Side-chain changes in a minibinder against a Bacillales phosphoesterase

A tryptophan on a loop is the most distinctive residue of this site on a phosphoesterase from Bacillales. Charged residues precede it in the loop, and nearby a helix and strands offer a mix of polar and hydrophobic side chains. The binder is a 75-residue helical miniprotein. Nothing here has been measured: the structures and the effects of the mutations are all computational predictions.

Target sequence: MKIGVLSDTHMRPTAGKLPDAVLKGLEGVDLILHAGDWTSPEIIEWVERIAPVESVAGNNDGPDIVKRFGYSKLIEAGGLTIGLVHGDRGRGRSTEQRALFTFQADNPDVIVFGHSHIPYSERIDGLLLFNPGSPWDKRWQPRYSFGLIETDGEKTEARHIFFDSRE

Starting binder sequence: QKKYSLEEWFEMLKNADPEEFERIKEAFKKQFMAENAEIAKEQGRDEGMEDLILEDFRDMLGNFEWQIEKLRAAQ

Folding the sequences together gives this model.
Amino acid sequence: MKIGVLSDTHMRPTAGKLPDAVLKGLEGVDLILHAGDWTSPEIIEWVERIAPVESVAGNNDGPDIVKRFGYSKLIEAGGLTIGLVHGDRGRGRSTEQRALFTFQADNPDVIVFGHSHIPYSERIDGLLLFNPGSPWDKRWQPRYSFGLIETDGEKTEARHIFFDSRE
Amino acid sequence: QKKYSLEEWFEMLKNADPEEFERIKEAFKKQFMAENAEIAKEQGRDEGMEDLILEDFRDMLGNFEWQIEKLRAAQ
Repeated sequence: MKIGVLSDTHMRPTAGKLPDAVLKGLEGVDLILHAGDWTSPEIIEWVERIAPVESVAGNNDGPDIVKRFGYSKLIEAGGLTIGLVHGDRGRGRSTEQRALFTFQADNPDVIVFGHSHIPYSERIDGLLLFNPGSPWDKRWQPRYSFGLIETDGEKTEARHIFFDSRE
Repeated sequence: QKKYSLEEWFEMLKNADPEEFERIKEAFKKQFMAENAEIAKEQGRDEGMEDLILEDFRDMLGNFEWQIEKLRAAQ
């Protein structure tokens, strides 16, 4: 099973389309996870044309997105239990700690989060903690990014796809 | 002034004693704030961004400190 991972798109319809690298890199995925900060609801429709979407709201998302997706959820996909959260809310000094705290009672296989715009991948005692970074608003990062999670039921691999152009 | 990558800032913080840690942290903050302010200006978003940029810095520094704590606990 192939899972596309996006977060912090921070896009408006005036962008015209998703970046070409995103469209190419997500081709043929079975599911897309989005960890919040879309920020326009129209962008959800663009991503839905690629694959089914599971998402949460970020701190810059409006009430329609919050009502549709909520702030956190557990997802069953590819034999994995995946915690999905933006990472802006709750206890912790960092986004990573807040993401961990959100699911501390749930024991997921994977936590996908966003908010920091920082691509991040760490395995902690079998838990995979993953932030795809941003495909549109890279902030301090040298390159734009998104993620792929692949699983065959025995092993799970997560990786970032980095790119230089939003065109 | 010399500019460092995120990896270089992390390595300097990891290897620092407490006095050096605070000095490096302030230098890192200065570079982070200046570079992000430049990026915000290029994007036409410079007004009101200082507080958000500072929040981003504090979040990233919190992660660096957490990573350093984990490395030291593994010794």

The binder's third helix lies across the target's helix and strands, while its second helix meets the loop tryptophan, Trp140. Each design makes one mutation in the working design, which is the best sequence so far and at first the starting one.

G62S, in the binder's third helix, lowers predicted affinity. Gly62 only grazes the target's Arg93, Ser94 and Gln97, and with serine the binder has no reliable placement on the target. Glycine has no side chain, so one reading is that it lets the helix approach where even a serine would be crowded. Gly62 stays.

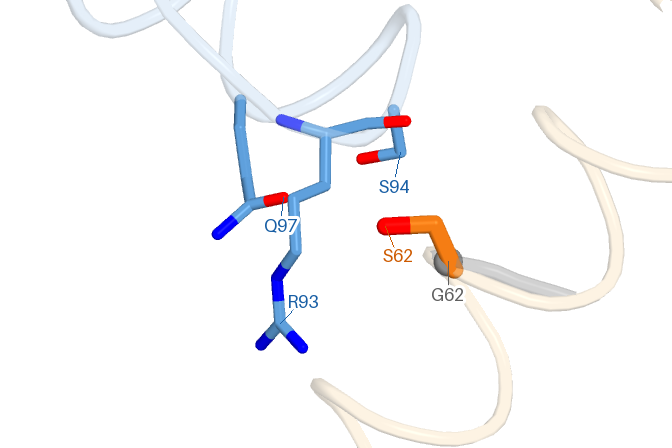
G62S is laid onto the earlier design's pose, with the old residue in gray, the new one in orange and the target's Arg93, Ser94 and Gln97 in blue. These views use one predicted model apiece and draw its polar contacts as dashes; only those that persist from model to model count as bonds in the text.

With D59T, predicted affinity is lower than for the working design. Asp59, in the third helix, rests against the target's Ser94 and Thr95, hydrogen bonds to both the backbone and side chain of Thr95, and forms a salt bridge with Arg98, although it also lies near the like-charged Glu96. The threonine complex is too uncertain to read. Threonine can hydrogen bond, but it has no charge to offer Arg98, which may explain the loss.

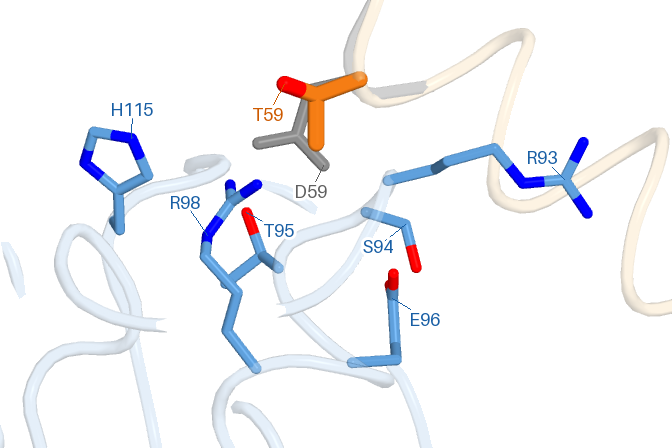
D59T is overlaid on the earlier pose beside the target's Ser94, Thr95, Glu96 and Arg98.

W66L also lowers predicted affinity. From the third helix, Trp66 spreads its ring over the target's Glu96, Gln97, Leu100 and Ile124, bridging the helix and a strand. The leucine design is not placed with confidence. Leucine is hydrophobic too, but probably too small to cover the same surface, and the tryptophan is kept.

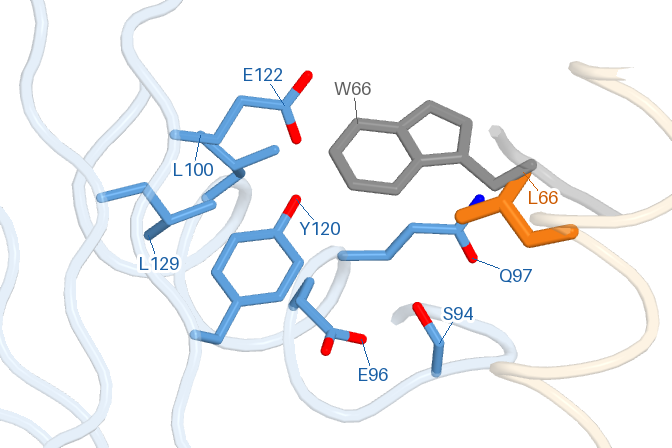
W66L is shown with target residues including Glu96, Gln97, Leu100 and Tyr120.

The design carrying Q31M has lower predicted affinity. Gln31, in the binder's second helix, makes no consistent contact with the target, and methionine leaves the arrangement of the complex in doubt. The contacts do not explain this result.

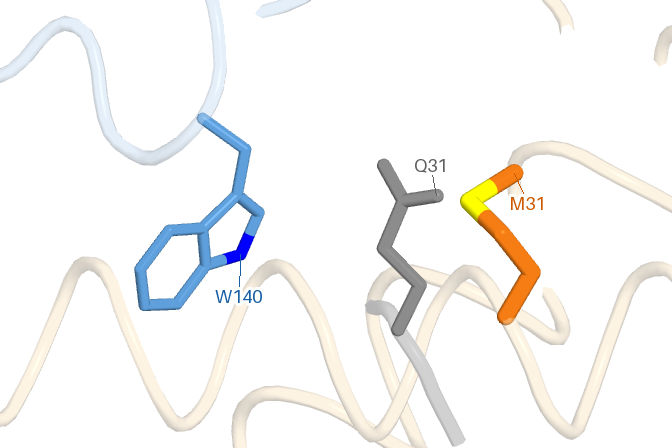
Q31M is shown with the target's Trp140.

In the binder's first helix, L6Y gives lower predicted affinity. Leu6 has no lasting contact with the target, and the tyrosine design yields no dependable complex. A bulky ring might disturb how the binder's own helices fit together, though the interface offers no evidence on this.

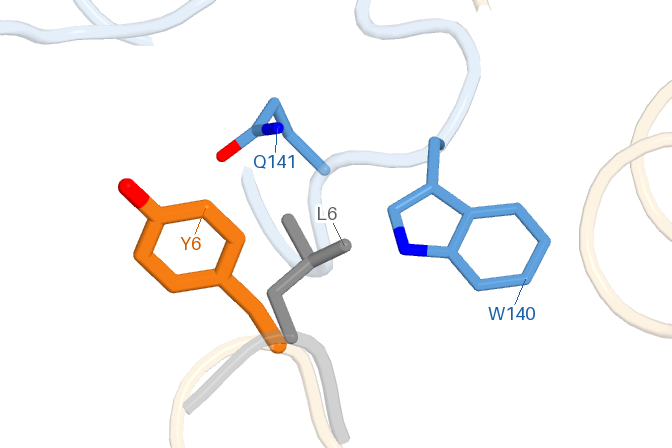
L6Y is laid onto the earlier pose, with the target's Trp140 and Gln141.

L6T, at the same position, lowers predicted affinity as well, and the binder's placement is again uncertain. Since a larger aromatic residue and a smaller polar one both fall short, bulk alone is an unlikely cause. Leucine's nonpolar shape and liking for helices may support the binder's fold. Leu6 remains.

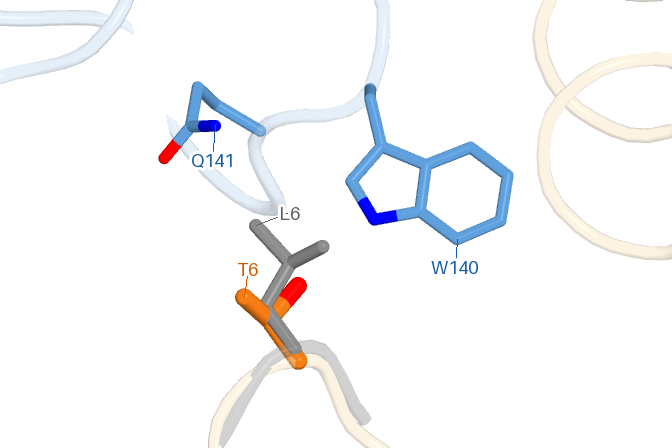
L6T is overlaid on the earlier pose, with the target's Trp140 and Gln141.

Predicted affinity is lower with Q67E. Gln67, in the third helix, hydrogen bonds to Tyr120 and Glu122 on a target strand, while the glutamate design has no trustworthy pose. The two side chains are nearly the same shape, but glutamate lacks the amide's hydrogen bond donor and would set a negative charge beside Glu122, so repulsion is a plausible cause.

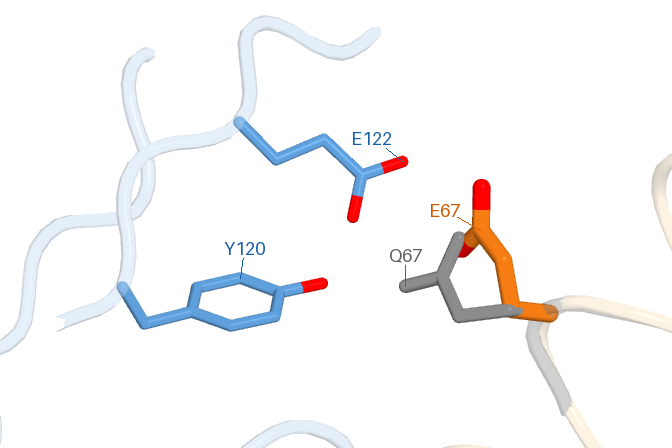
Q67E is laid onto the earlier pose next to the target's Tyr120 and Glu122.

E69Q leads to lower predicted affinity. Glu69, toward the end of the third helix, forms a salt bridge with the target's Arg93, and with glutamine the complex is poorly defined. A neutral amide cannot form that ion pair, which suggests that the charge is useful at this position.

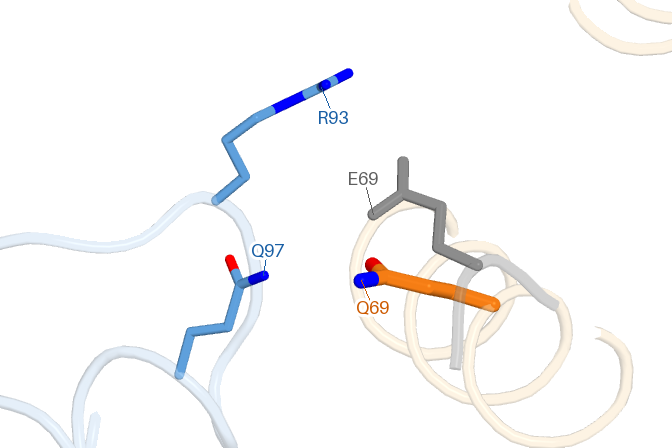
E69Q is shown with the target's Arg93 and Gln97.

For N36P, predicted affinity is lower. Asn36, in the second helix, lies against the target's Trp140, and the proline design finds no convincing position on the target. Proline lacks the backbone NH that a helix uses for hydrogen bonding, so it may distort the segment facing the tryptophan. The starting sequence is still the working design.

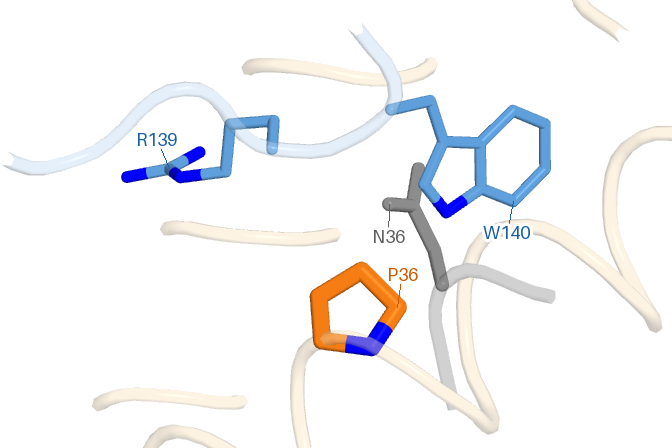
N36P is shown with the target's Arg139 and Trp140.

N63R gives higher predicted affinity. Asn63, in the third helix, touches and hydrogen bonds to the target's Glu96. Arginine gives up that hydrogen bond but still lies against Glu96, and it also reaches the target's Tyr120. Elsewhere, the binder's Asp59 loses its close fit against Thr95, and its Gln67 loses the hydrogen bond to Glu122. The longer reach, perhaps helped by a positive charge near an acidic residue, appears to outweigh these losses. Arg63 joins the working design.

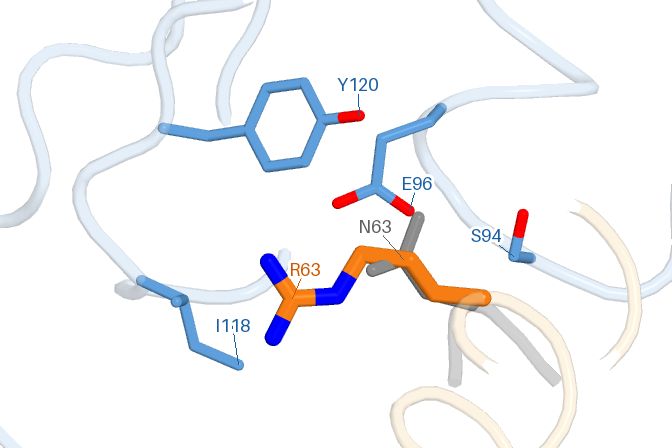
N63R is shown with the target's Ser94, Glu96, Ile118 and Tyr120.

Adding E65Q makes predicted affinity higher again. Glu65, in the third helix, forms a salt bridge with the target's Arg93, whereas glutamine simply rests against it. Across the interface, the binder's Ile39 gains contact with Trp140. Burying a charge costs favorable interactions with water, and this bridge may add little when the binder's Glu69 can pair with the same arginine. The same swap lowers predicted affinity at position 69 of the starting sequence, so each salt bridge has to be judged in its own setting. Gln65 is carried forward with Arg63.

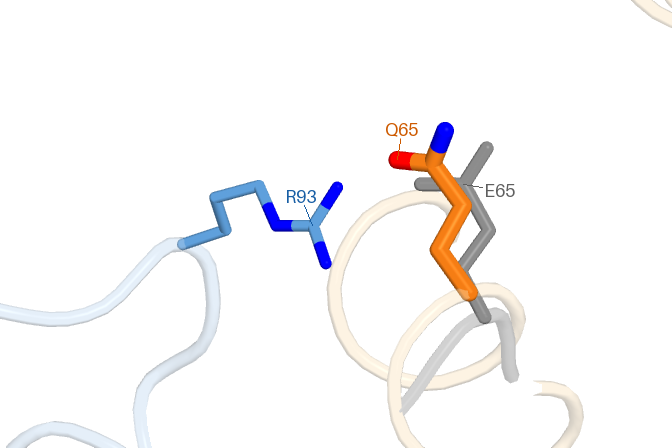
E65Q is shown beside the target's Arg93.

Against this working design, D59H has far lower predicted affinity. Asp59 still hydrogen bonds to the target's Thr95 and pairs with Arg98, and with histidine no reliable complex emerges. A bulkier, mostly neutral ring is probably a poor substitute for a compact carboxylate that approaches the backbone at the start of a target helix.

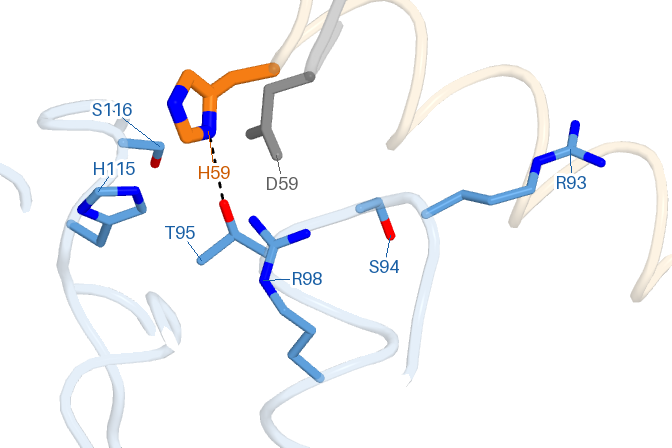
D59H is shown with target residues including Ser94, Thr95, Arg98 and His115.

R45V makes predicted affinity much lower. Arg45, in the loop between the binder's second and third helices, forms a salt bridge with the target's Asp137 while sitting near the like-charged Arg139. The valine design cannot be placed with any certainty. Valine would relieve any repulsion from Arg139, but losing the bridge, and perhaps changing the loop's shape, seems to cost much more. Arg45 is retained.

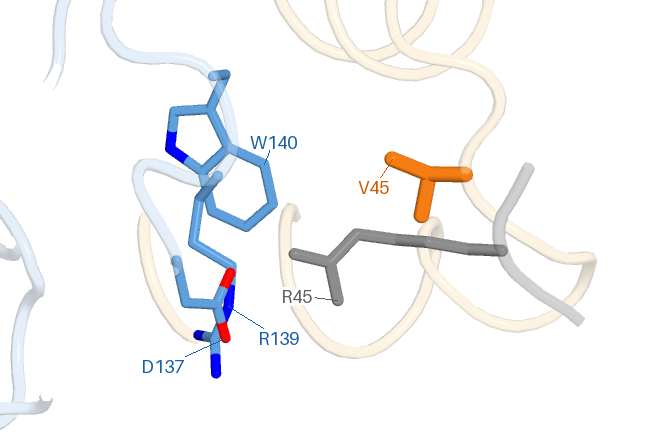
R45V is shown with the target's Asp137, Arg139 and Trp140.

Predicted affinity is far lower with Q43W. In the working design, Gln43 at the end of the second helix hydrogen bonds to the backbone of the target's Arg139. With tryptophan, the binding geometry is unresolved. A bond to backbone needs a close, well-aimed polar group, and a large rigid ring probably cannot supply one in the same space. Gln43 stays.

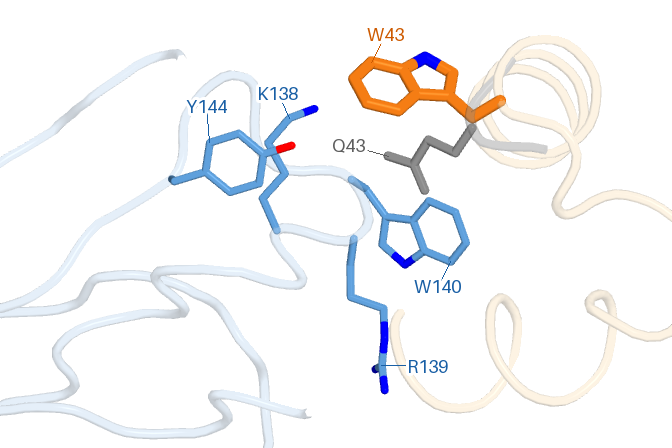
Q43W is shown with the target's Lys138, Arg139, Trp140 and Tyr144.

Q65V leaves predicted affinity about the same. The binder's Gln65 lies against the target's Arg93, while the shorter valine only brushes it. That contact therefore seems to contribute little, and the earlier gain here may owe more to removing glutamate's charge than to anything particular about glutamine. The working design keeps Gln65.

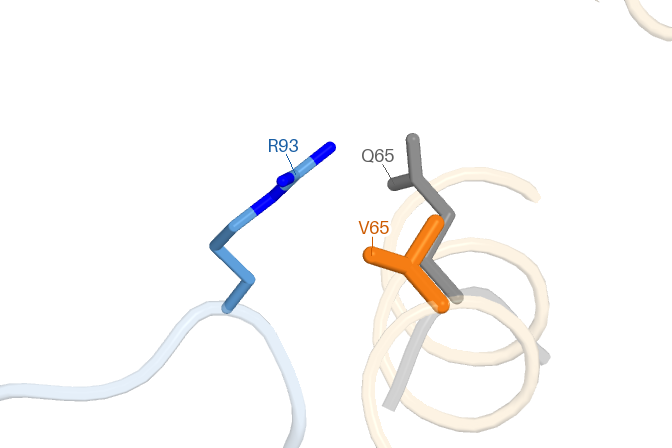
Q65V is shown beside the target's Arg93.

The D59A design has much lower predicted affinity. Alanine removes the carboxylate that engages the target's Thr95 and Arg98, and the binder's position becomes uncertain. Because alanine is small and favors helices, crowding or helix strain is an unlikely cause. Taken with threonine and histidine, it points to the loss of aspartate's charge and hydrogen bonds as the shared problem, and Asp59 is kept.

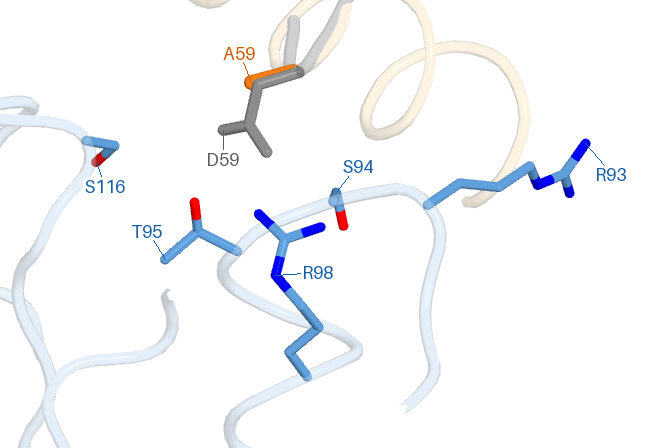
D59A is laid onto the earlier pose among target residues including Ser94, Thr95 and Arg98.

With K70R, predicted affinity is far higher. Lys70, near the end of the third helix, forms a salt bridge with the target's Glu122, and arginine keeps the same partner. Its flat guanidinium group can meet a carboxylate with paired hydrogen bonds and reaches a little farther, which may improve the geometry, but the contacts alone do not account for so large a gain. Arg70 is adopted.

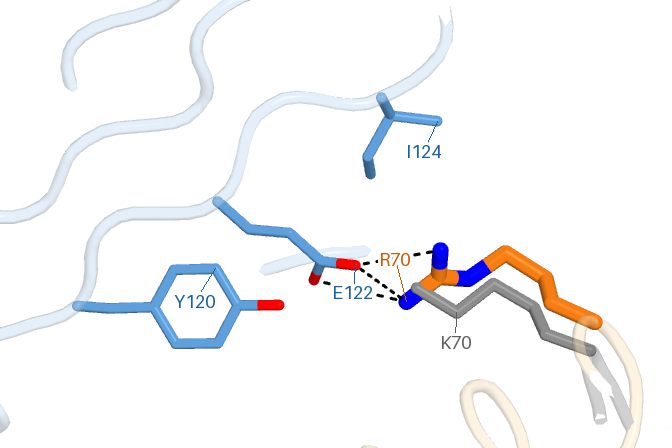
K70R is shown with the target's Tyr120, Glu122 and Ile124.

The best design overall combines N63R, E65Q and K70R. Its predicted affinity is far higher than that of the starting sequence, and its interface is modelled with confidence.

Final binder sequence: QKKYSLEEWFEMLKNADPEEFERIKEAFKKQFMAENAEIAKEQGRDEGMEDLILEDFRDMLGRFQWQIERLRAAQ

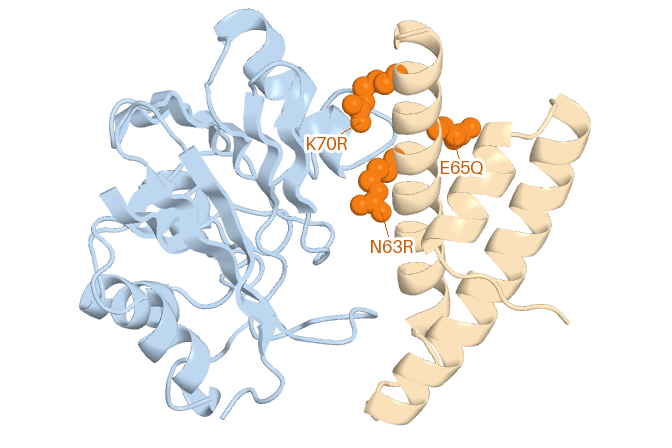
The whole final complex is shown with the target in pale blue, the binder in pale orange and the side chains that differ from the start as orange spheres.

Along the target's helix and strands, the predictions favor a binder helix with well-placed charges around a broad aromatic ring. Binder position 59 calls for aspartate, to hydrogen bond with Thr95 and pair with Arg98. Position 66 prefers tryptophan to leucine for covering Glu96, Gln97, Leu100 and Ile124. Arginine is favored at 63, where in the final complex it lies against Tyr120 and forms a salt bridge with Glu96, and at 70, opposite Glu122. Near the target's Arg93, a neutral residue is favored at 65, with glutamine and valine about equal. Glycine at 62, glutamine at 67 and glutamate at 69 each fare better than the one alternative tried in the starting sequence.

At the target's loop, the favored design surrounds Trp140 with the binder's Asn36, Ile39, Ala40, Leu52, Ile53 and Asp56, although of these only position 36 is tested by mutation. Polar contacts secure the rest of the loop: the binder's Asp56 pairs with Arg139, its Gln43 bonds to that arginine's backbone, and its Arg45 pairs with Asp137. The predictions weigh heavily against replacing Asp59, trading Arg45 for a short nonpolar residue or putting a bulky ring at 43. They also disfavor proline at 36 and the changes tried at the binder's Leu6 and Gln31, so a position without a steady target contact should not be assumed free to vary.